Nanobody substitutions at a helical surface of calcyphosin

The nanobody covered an alanine-rich helix of calcyphosin, a mammalian calcium-binding protein, along with the polar loop that follows it. Structure-based predictions supplied every pose and binding effect described here, and nothing was measured. Numbering runs sequentially along each chain, without an antibody numbering scheme.

Target sequence: MDAVDTTMEKLRAQCLSRGASGIQGVARFFRRLDRDGSRSLDVGELQRGLAELGLVLDAAEMEGVCRRWDRDGSGTLDLEEFLRALRPPMSQAREAVVAAAFAKLDRSGDGVVTVDDLRGVYSGCTHPKVRSGEWTEEQVLRHFLDNFDSSEKDGQVTLAEFQDYYSGVSASMDTDEEFVAMMTSAWRL

Starting nanobody: QVQLQESGGGLVQAGGSLRLSCAVSGSFSMIIAMGWYRQAPGKQREFVASIFYFGSTEYRDSVKGRFTISRDNAKNTVYLQMNSLKPEDTAVYYCNALIYDDEYGNDFRYYWGQGTQVTVSS

At the start, binder Met30, Ile32, Tyr53, Phe54, Leu98 and Phe108 lay against the helix around target Ala96, Ala99 and Ala100. Binder Glu58 formed a salt bridge with target Lys104, while binder Tyr37, Phe47, Tyr110 and Trp112 met the loop from target Asp106 to Gly111. All substitutions were in the binder, and the starting design was the first running best.

Following Met30Trp + Tyr53Phe, predicted binding was reduced. The tryptophan touched target Gln92 and Ala96, as methionine had. The phenylalanine kept tyrosine's nonpolar contacts but, lacking the hydroxyl, made no hydrogen bond to the backbone of target Val97. That loss or the added bulk at position 30 may have been responsible.

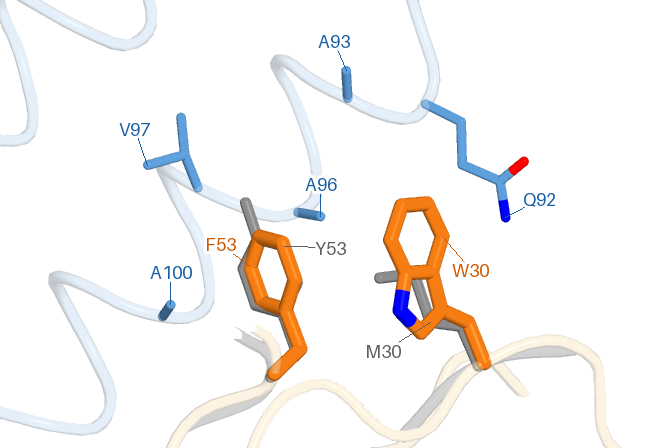
Met30Trp + Tyr53Phe near target Gln92, Ala96, Val97 and Ala100, with old side chains in gray, new ones in orange and target residues in blue. Only one of the repeated predictions is pictured each time, with dashes for its possible hydrogen bonds; a bond that most other predictions lack is treated as absent in the text.

Engineered into the running best, Ile32Leu + Tyr53Ser greatly loosened modelled binding. No reliable pose emerged. The original CDR1 isoleucine and CDR2 tyrosine had together covered target Ala96, Val97, Ala99 and Ala100. Serine was probably too small to replace the ring, and leucine's different branching may have fitted poorly.

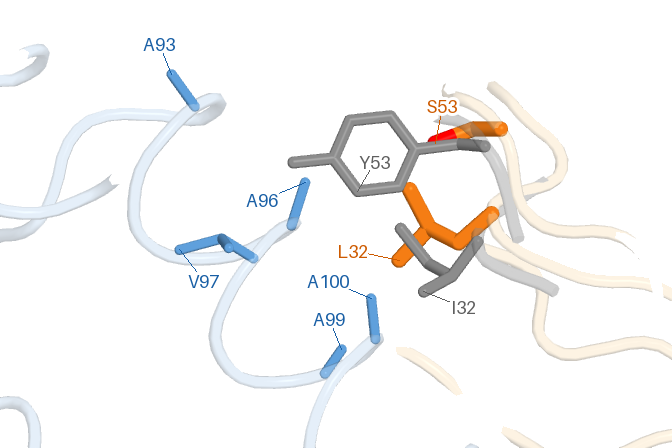
Ile32Leu + Tyr53Ser beside target Ala96, Val97, Ala99 and Ala100.

Versus the running best, Tyr100Leu + Gly105Arg was predicted to bind better. In CDR3, leucine settled against target Gln92, which tyrosine had only grazed. Arginine formed a salt bridge with target Glu81, where glycine had made no lasting contact. Either could have helped, and the pair became the running best.

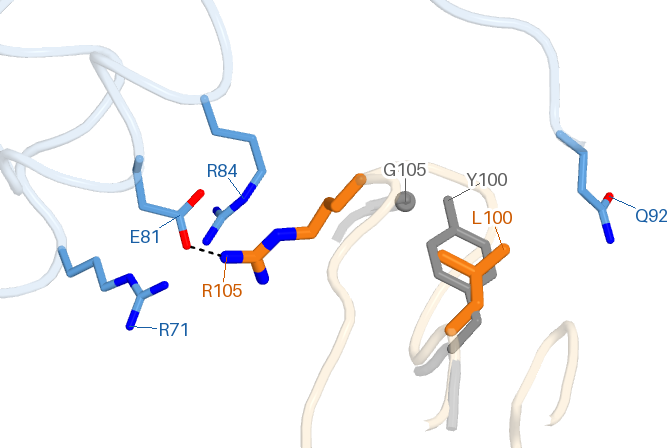
Tyr100Leu + Gly105Arg with target Arg71, Glu81, Arg84 and Gln92.

Following Glu58Asp + Arg105Val, computed binding was essentially unaltered. The shorter acid exchanged target Lys104 for target Arg107 as its salt-bridge partner. Valine gave up the bridge to target Glu81 and only brushed target Arg84, while binder Met30 left target Gln92. The Glu81 bridge thus seemed dispensable, unless the aspartate compensated. The running best was kept.

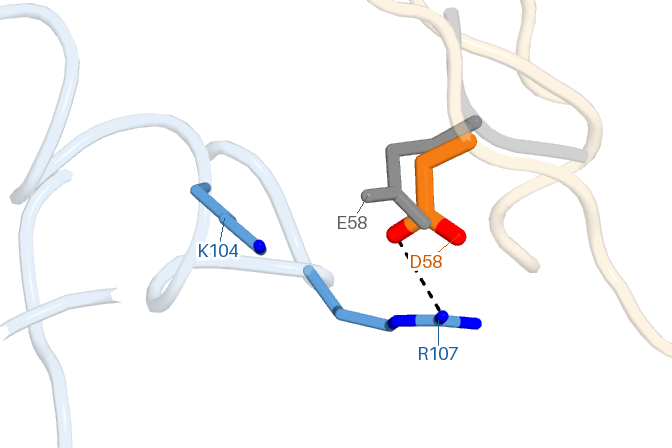
Glu58Asp with target Lys104 and Arg107.

Introduced into the running best, Phe54Asn + Asp101Met tightened predicted binding. Asparagine gave up most of phenylalanine's contact with target Ala100 and Leu189, but binder Phe52 took up both, and binder Glu58 lay closer against target Lys104. Removing one ring may have made room for its neighbor. Position 101 made no stable contact before or after, leaving its role unexplained. Although binder Asp107 lost a salt bridge to target Arg84 and binder Tyr110 left target Gly109, both substitutions were carried forward.

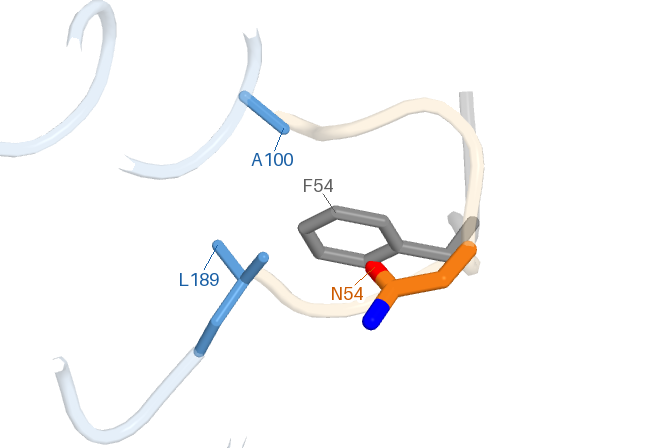
Phe54Asn near target Ala100 and Leu189.

Against the running best, Phe52Trp + Ser56Val was expected to bind far worse. The complex could not be placed with confidence. The CDR2 phenylalanine had been nestled among target Ala100, Ala103, Lys104 and Leu189, so a larger ring may have crowded the site. The serine had only skimmed target Leu189, and valine's share was unknown.

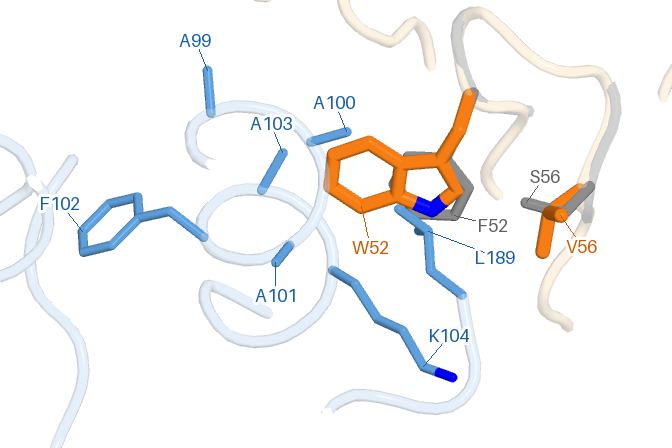
Phe52Trp + Ser56Val laid onto the earlier design's pose, near target Ala100, Ala103, Lys104 and Leu189.

After Ile32Val + Tyr53Ile, modelled binding was reduced. Valine retained target Ala99 and Ala100 but lost Ala96, and isoleucine scarcely reached the patch tyrosine had covered. Binder Met30 and Phe52 also shed contacts, and binder Arg105 approached the like-charged target Arg84. Alanines offer little protruding surface, so the smaller side chains probably left gaps.

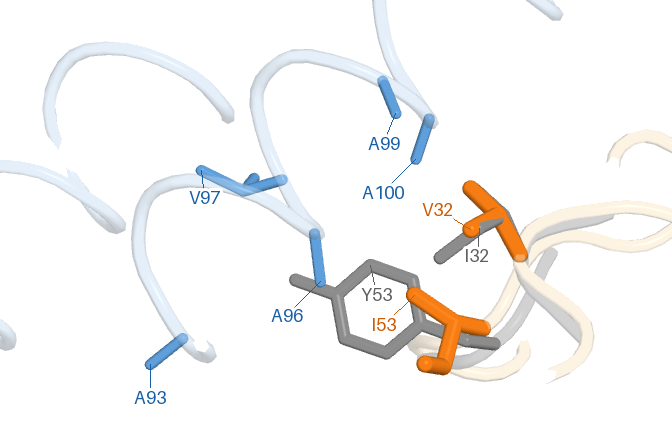
Ile32Val + Tyr53Ile beside target Ala96, Val97, Ala99 and Ala100.

Built into the running best, Met30Ile + Tyr53Ile + Tyr110Ser sharply loosened predicted binding. The pose was too uncertain to read. Two replaced residues had rested on the helix, while the CDR3 tyrosine had hydrogen-bonded to target Asp106 and lain against target Gly111. Disturbing helix and loop contacts together may have left too little to anchor the nanobody.

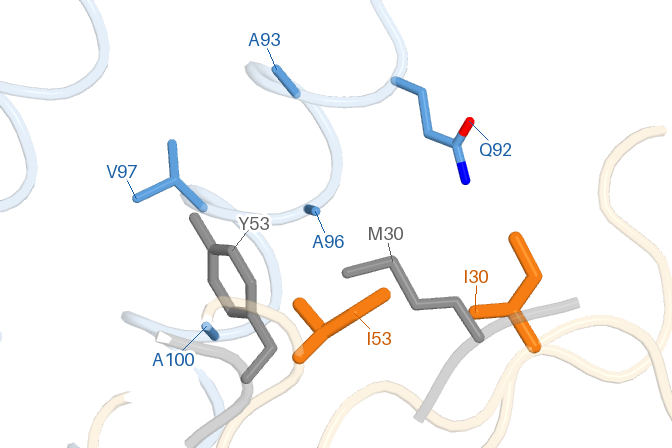
Met30Ile and Tyr53Ile near target Gln92, Ala96, Val97 and Ala100.

Versus the running best, Phe52Leu + Asn106Arg + Asp107Glu bound better in the prediction. The CDR3 asparagine had made only glancing contacts, whereas arginine lay along target Glu95, formed a salt bridge with it and hydrogen-bonded to the backbone of target Pro88. Binder Phe108 also gained target Gln163. Leucine kept only target Ala100, and neither acid at position 107 held a contact. The arginine's reach and charge were the likeliest explanation, though untested alone. This variant became the running best.

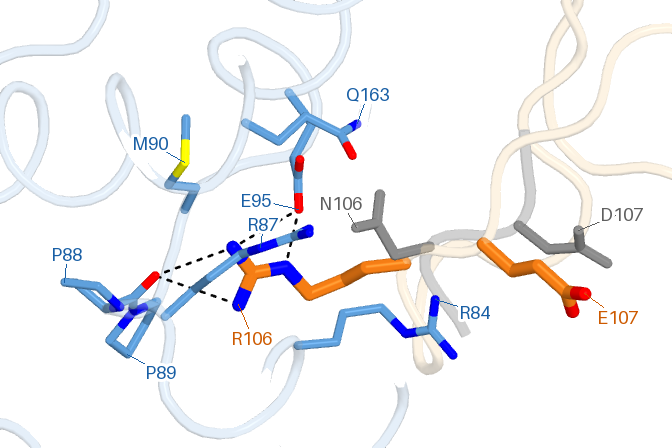
Asn106Arg and Asp107Glu near target Arg84, Arg87, Pro88 and Glu95.

Following Ile32Leu + Arg105Leu, computed binding was greatly reduced. No dependable pose remained. Binder Arg105, though close to the like-charged target Arg71, had supplied the bridge to target Glu81 and a backbone hydrogen bond to target Arg84. Since valine had been tolerated there in an earlier background, suspicion fell more on Ile32Leu, which had now accompanied a lost pose twice.

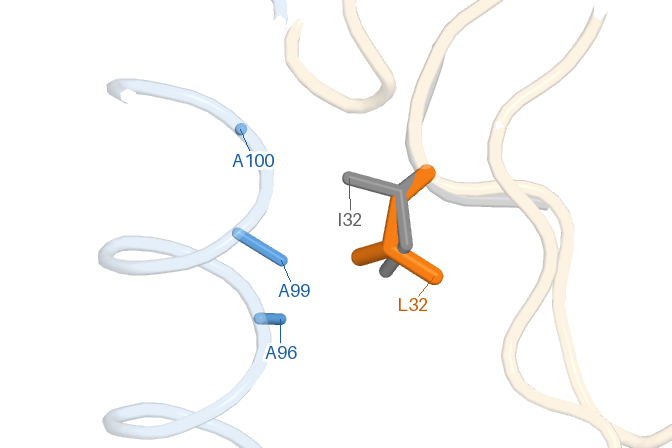
Ile32Leu beside target Ala96, Ala99 and Ala100.

Engineered into the running best, Ile32Ser + Tyr53Thr severely loosened modelled binding. Serine only grazed the alanines that isoleucine had covered, and threonine held no contact in place of tyrosine. Binder Glu107 newly touched target Arg84, but small polar side chains apparently could not cover the nonpolar helix face.

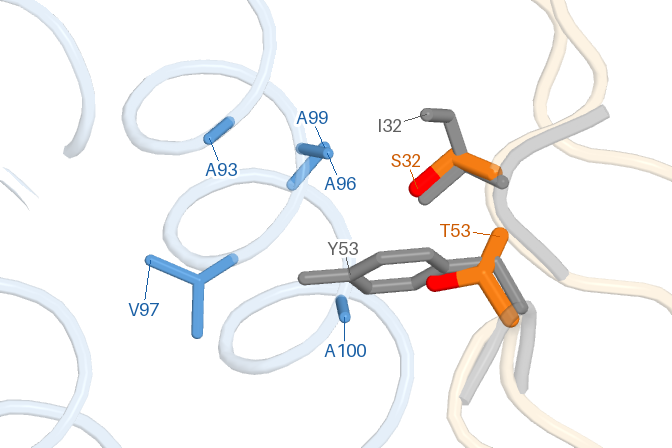
Ile32Ser + Tyr53Thr with target Ala96, Val97, Ala99 and Ala100.

Compared with the running best, Asn96Arg + Arg105Tyr was predicted to bind far worse. At the base of CDR3, asparagine had just brushed target Gly109. Arginine hydrogen-bonded to that residue's backbone and formed a salt bridge with target Asp106, whose backbone also gained a hydrogen bond from binder Tyr37. However, the new tyrosine lost the bridge to target Glu81, and binder Tyr110 left target Gly111. These contacts did not readily explain so large a drop.

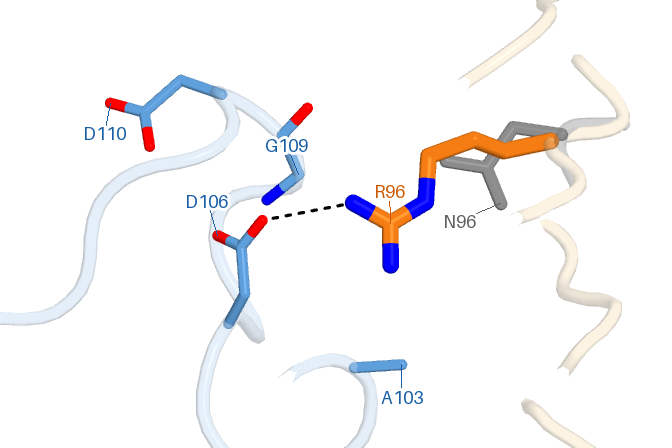
Asn96Arg near target Asp106 and Gly109.

Following Met30Asp + Arg106Asn, predicted binding was reduced. Aspartate lost target Ala96 and hardly touched target Gln92, consistent with a short, charged group replacing methionine's nonpolar chain. Asparagine still met target Glu95, but through a neutral hydrogen bond, and did not reach target Pro88. Both changes plausibly contributed.

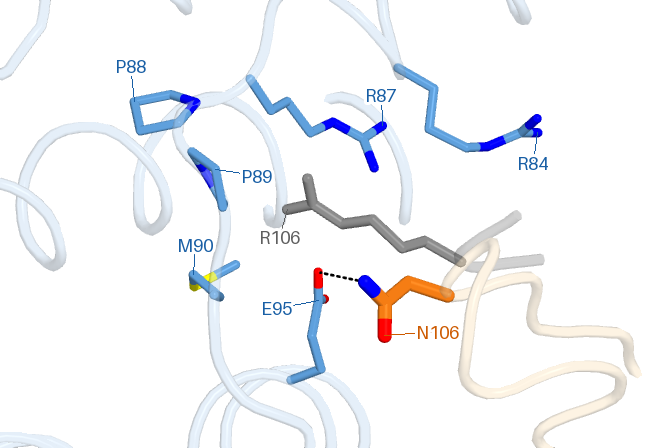
Arg106Asn with target Pro88 and Glu95.

Placed in the running best, Leu100Trp + Phe108Leu loosened computed binding. Tryptophan kept target Gln92 and added target Glu95. The new leucine retained target Ala99 and Leu159 but lost phenylalanine's contacts with target Glu95 and Gln163, and binder Arg106 no longer lay along target Glu95. The smaller side chain may have underfilled its site, or tryptophan may have crowded its neighbors.

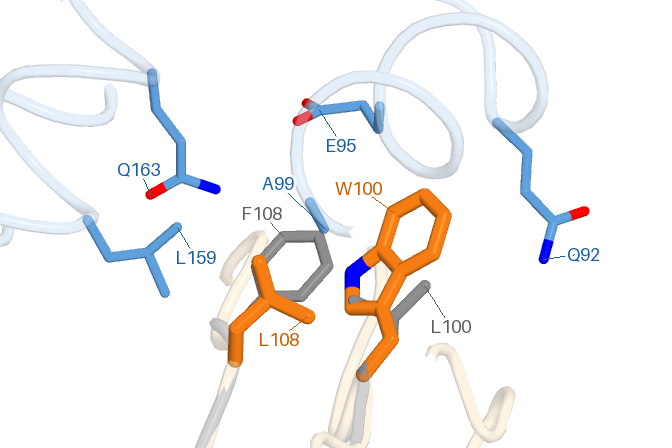
Leu100Trp + Phe108Leu among target Gln92, Glu95, Ala99, Leu159 and Gln163.

Versus the running best, Ser29Lys + Tyr53Glu + Arg106Phe was expected to bind far worse. Lysine lost serine's faint contact with target Gln92, and glutamate kept none of tyrosine's hold on the helix. Phenylalanine rested on target Ser91, Gln92 and Glu95 without arginine's polar bonds. Binder Met30, Leu52 and Phe108 also shed contacts, suggesting a broadly disturbed fit.

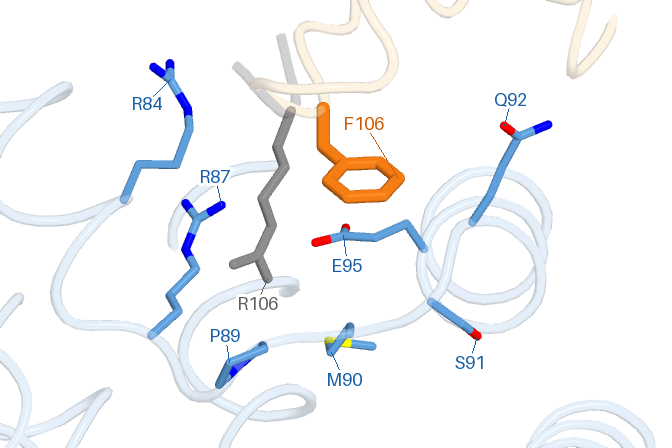
Arg106Phe near target Ser91, Gln92 and Glu95.

The best design overall carried Phe52Leu + Phe54Asn + Tyr100Leu + Asp101Met + Gly105Arg + Asn106Arg + Asp107Glu. It had a confidently modelled interface and was predicted to bind far better than the start.

Final nanobody: QVQLQESGGGLVQAGGSLRLSCAVSGSFSMIIAMGWYRQAPGKQREFVASILYNGSTEYRDSVKGRFTISRDNAKNTVYLQMNSLKPEDTAVYYCNALILMDEYRREFRYYWGQGTQVTVSS

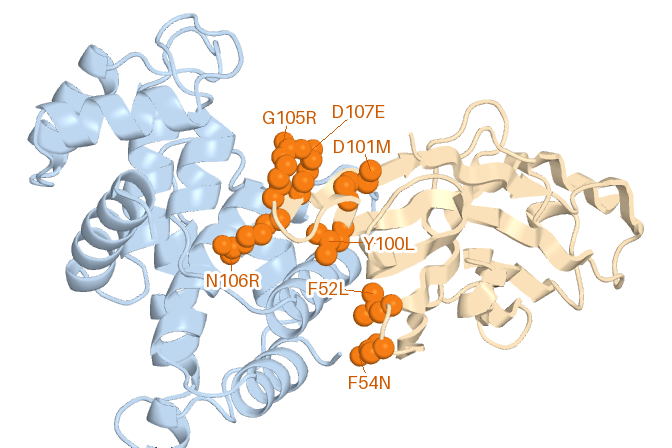
The whole final complex, with the target in pale blue, the binder in pale orange and side chains that differ from the start as orange spheres.

The predictions favored close nonpolar coverage of target Ala96, Val97, Ala99 and Ala100, chiefly by binder Met30, Ile32 and Tyr53. Every variant altering these fared worse, although none was changed alone. Binder Phe108 suited the site between target Glu95, Ala99, Leu159 and Gln163, leucine served at binder positions 52 and 100, and position 54 needed no ring. Binder Tyr37, Phe47, Tyr110 and Trp112 covered the target loop with aromatic side chains, though their importance went largely untested.

Around this core, the predictions favored complementary charges: binder Arg106 at target Glu95, an acid at binder position 58 near target Lys104 or Arg107, and, less certainly, binder Arg105 at target Glu81. They argued against leucine or smaller residues at binder position 32, replacing the tyrosine at 53, tryptophan at 52, and short polar or acidic groups on the nonpolar helix face.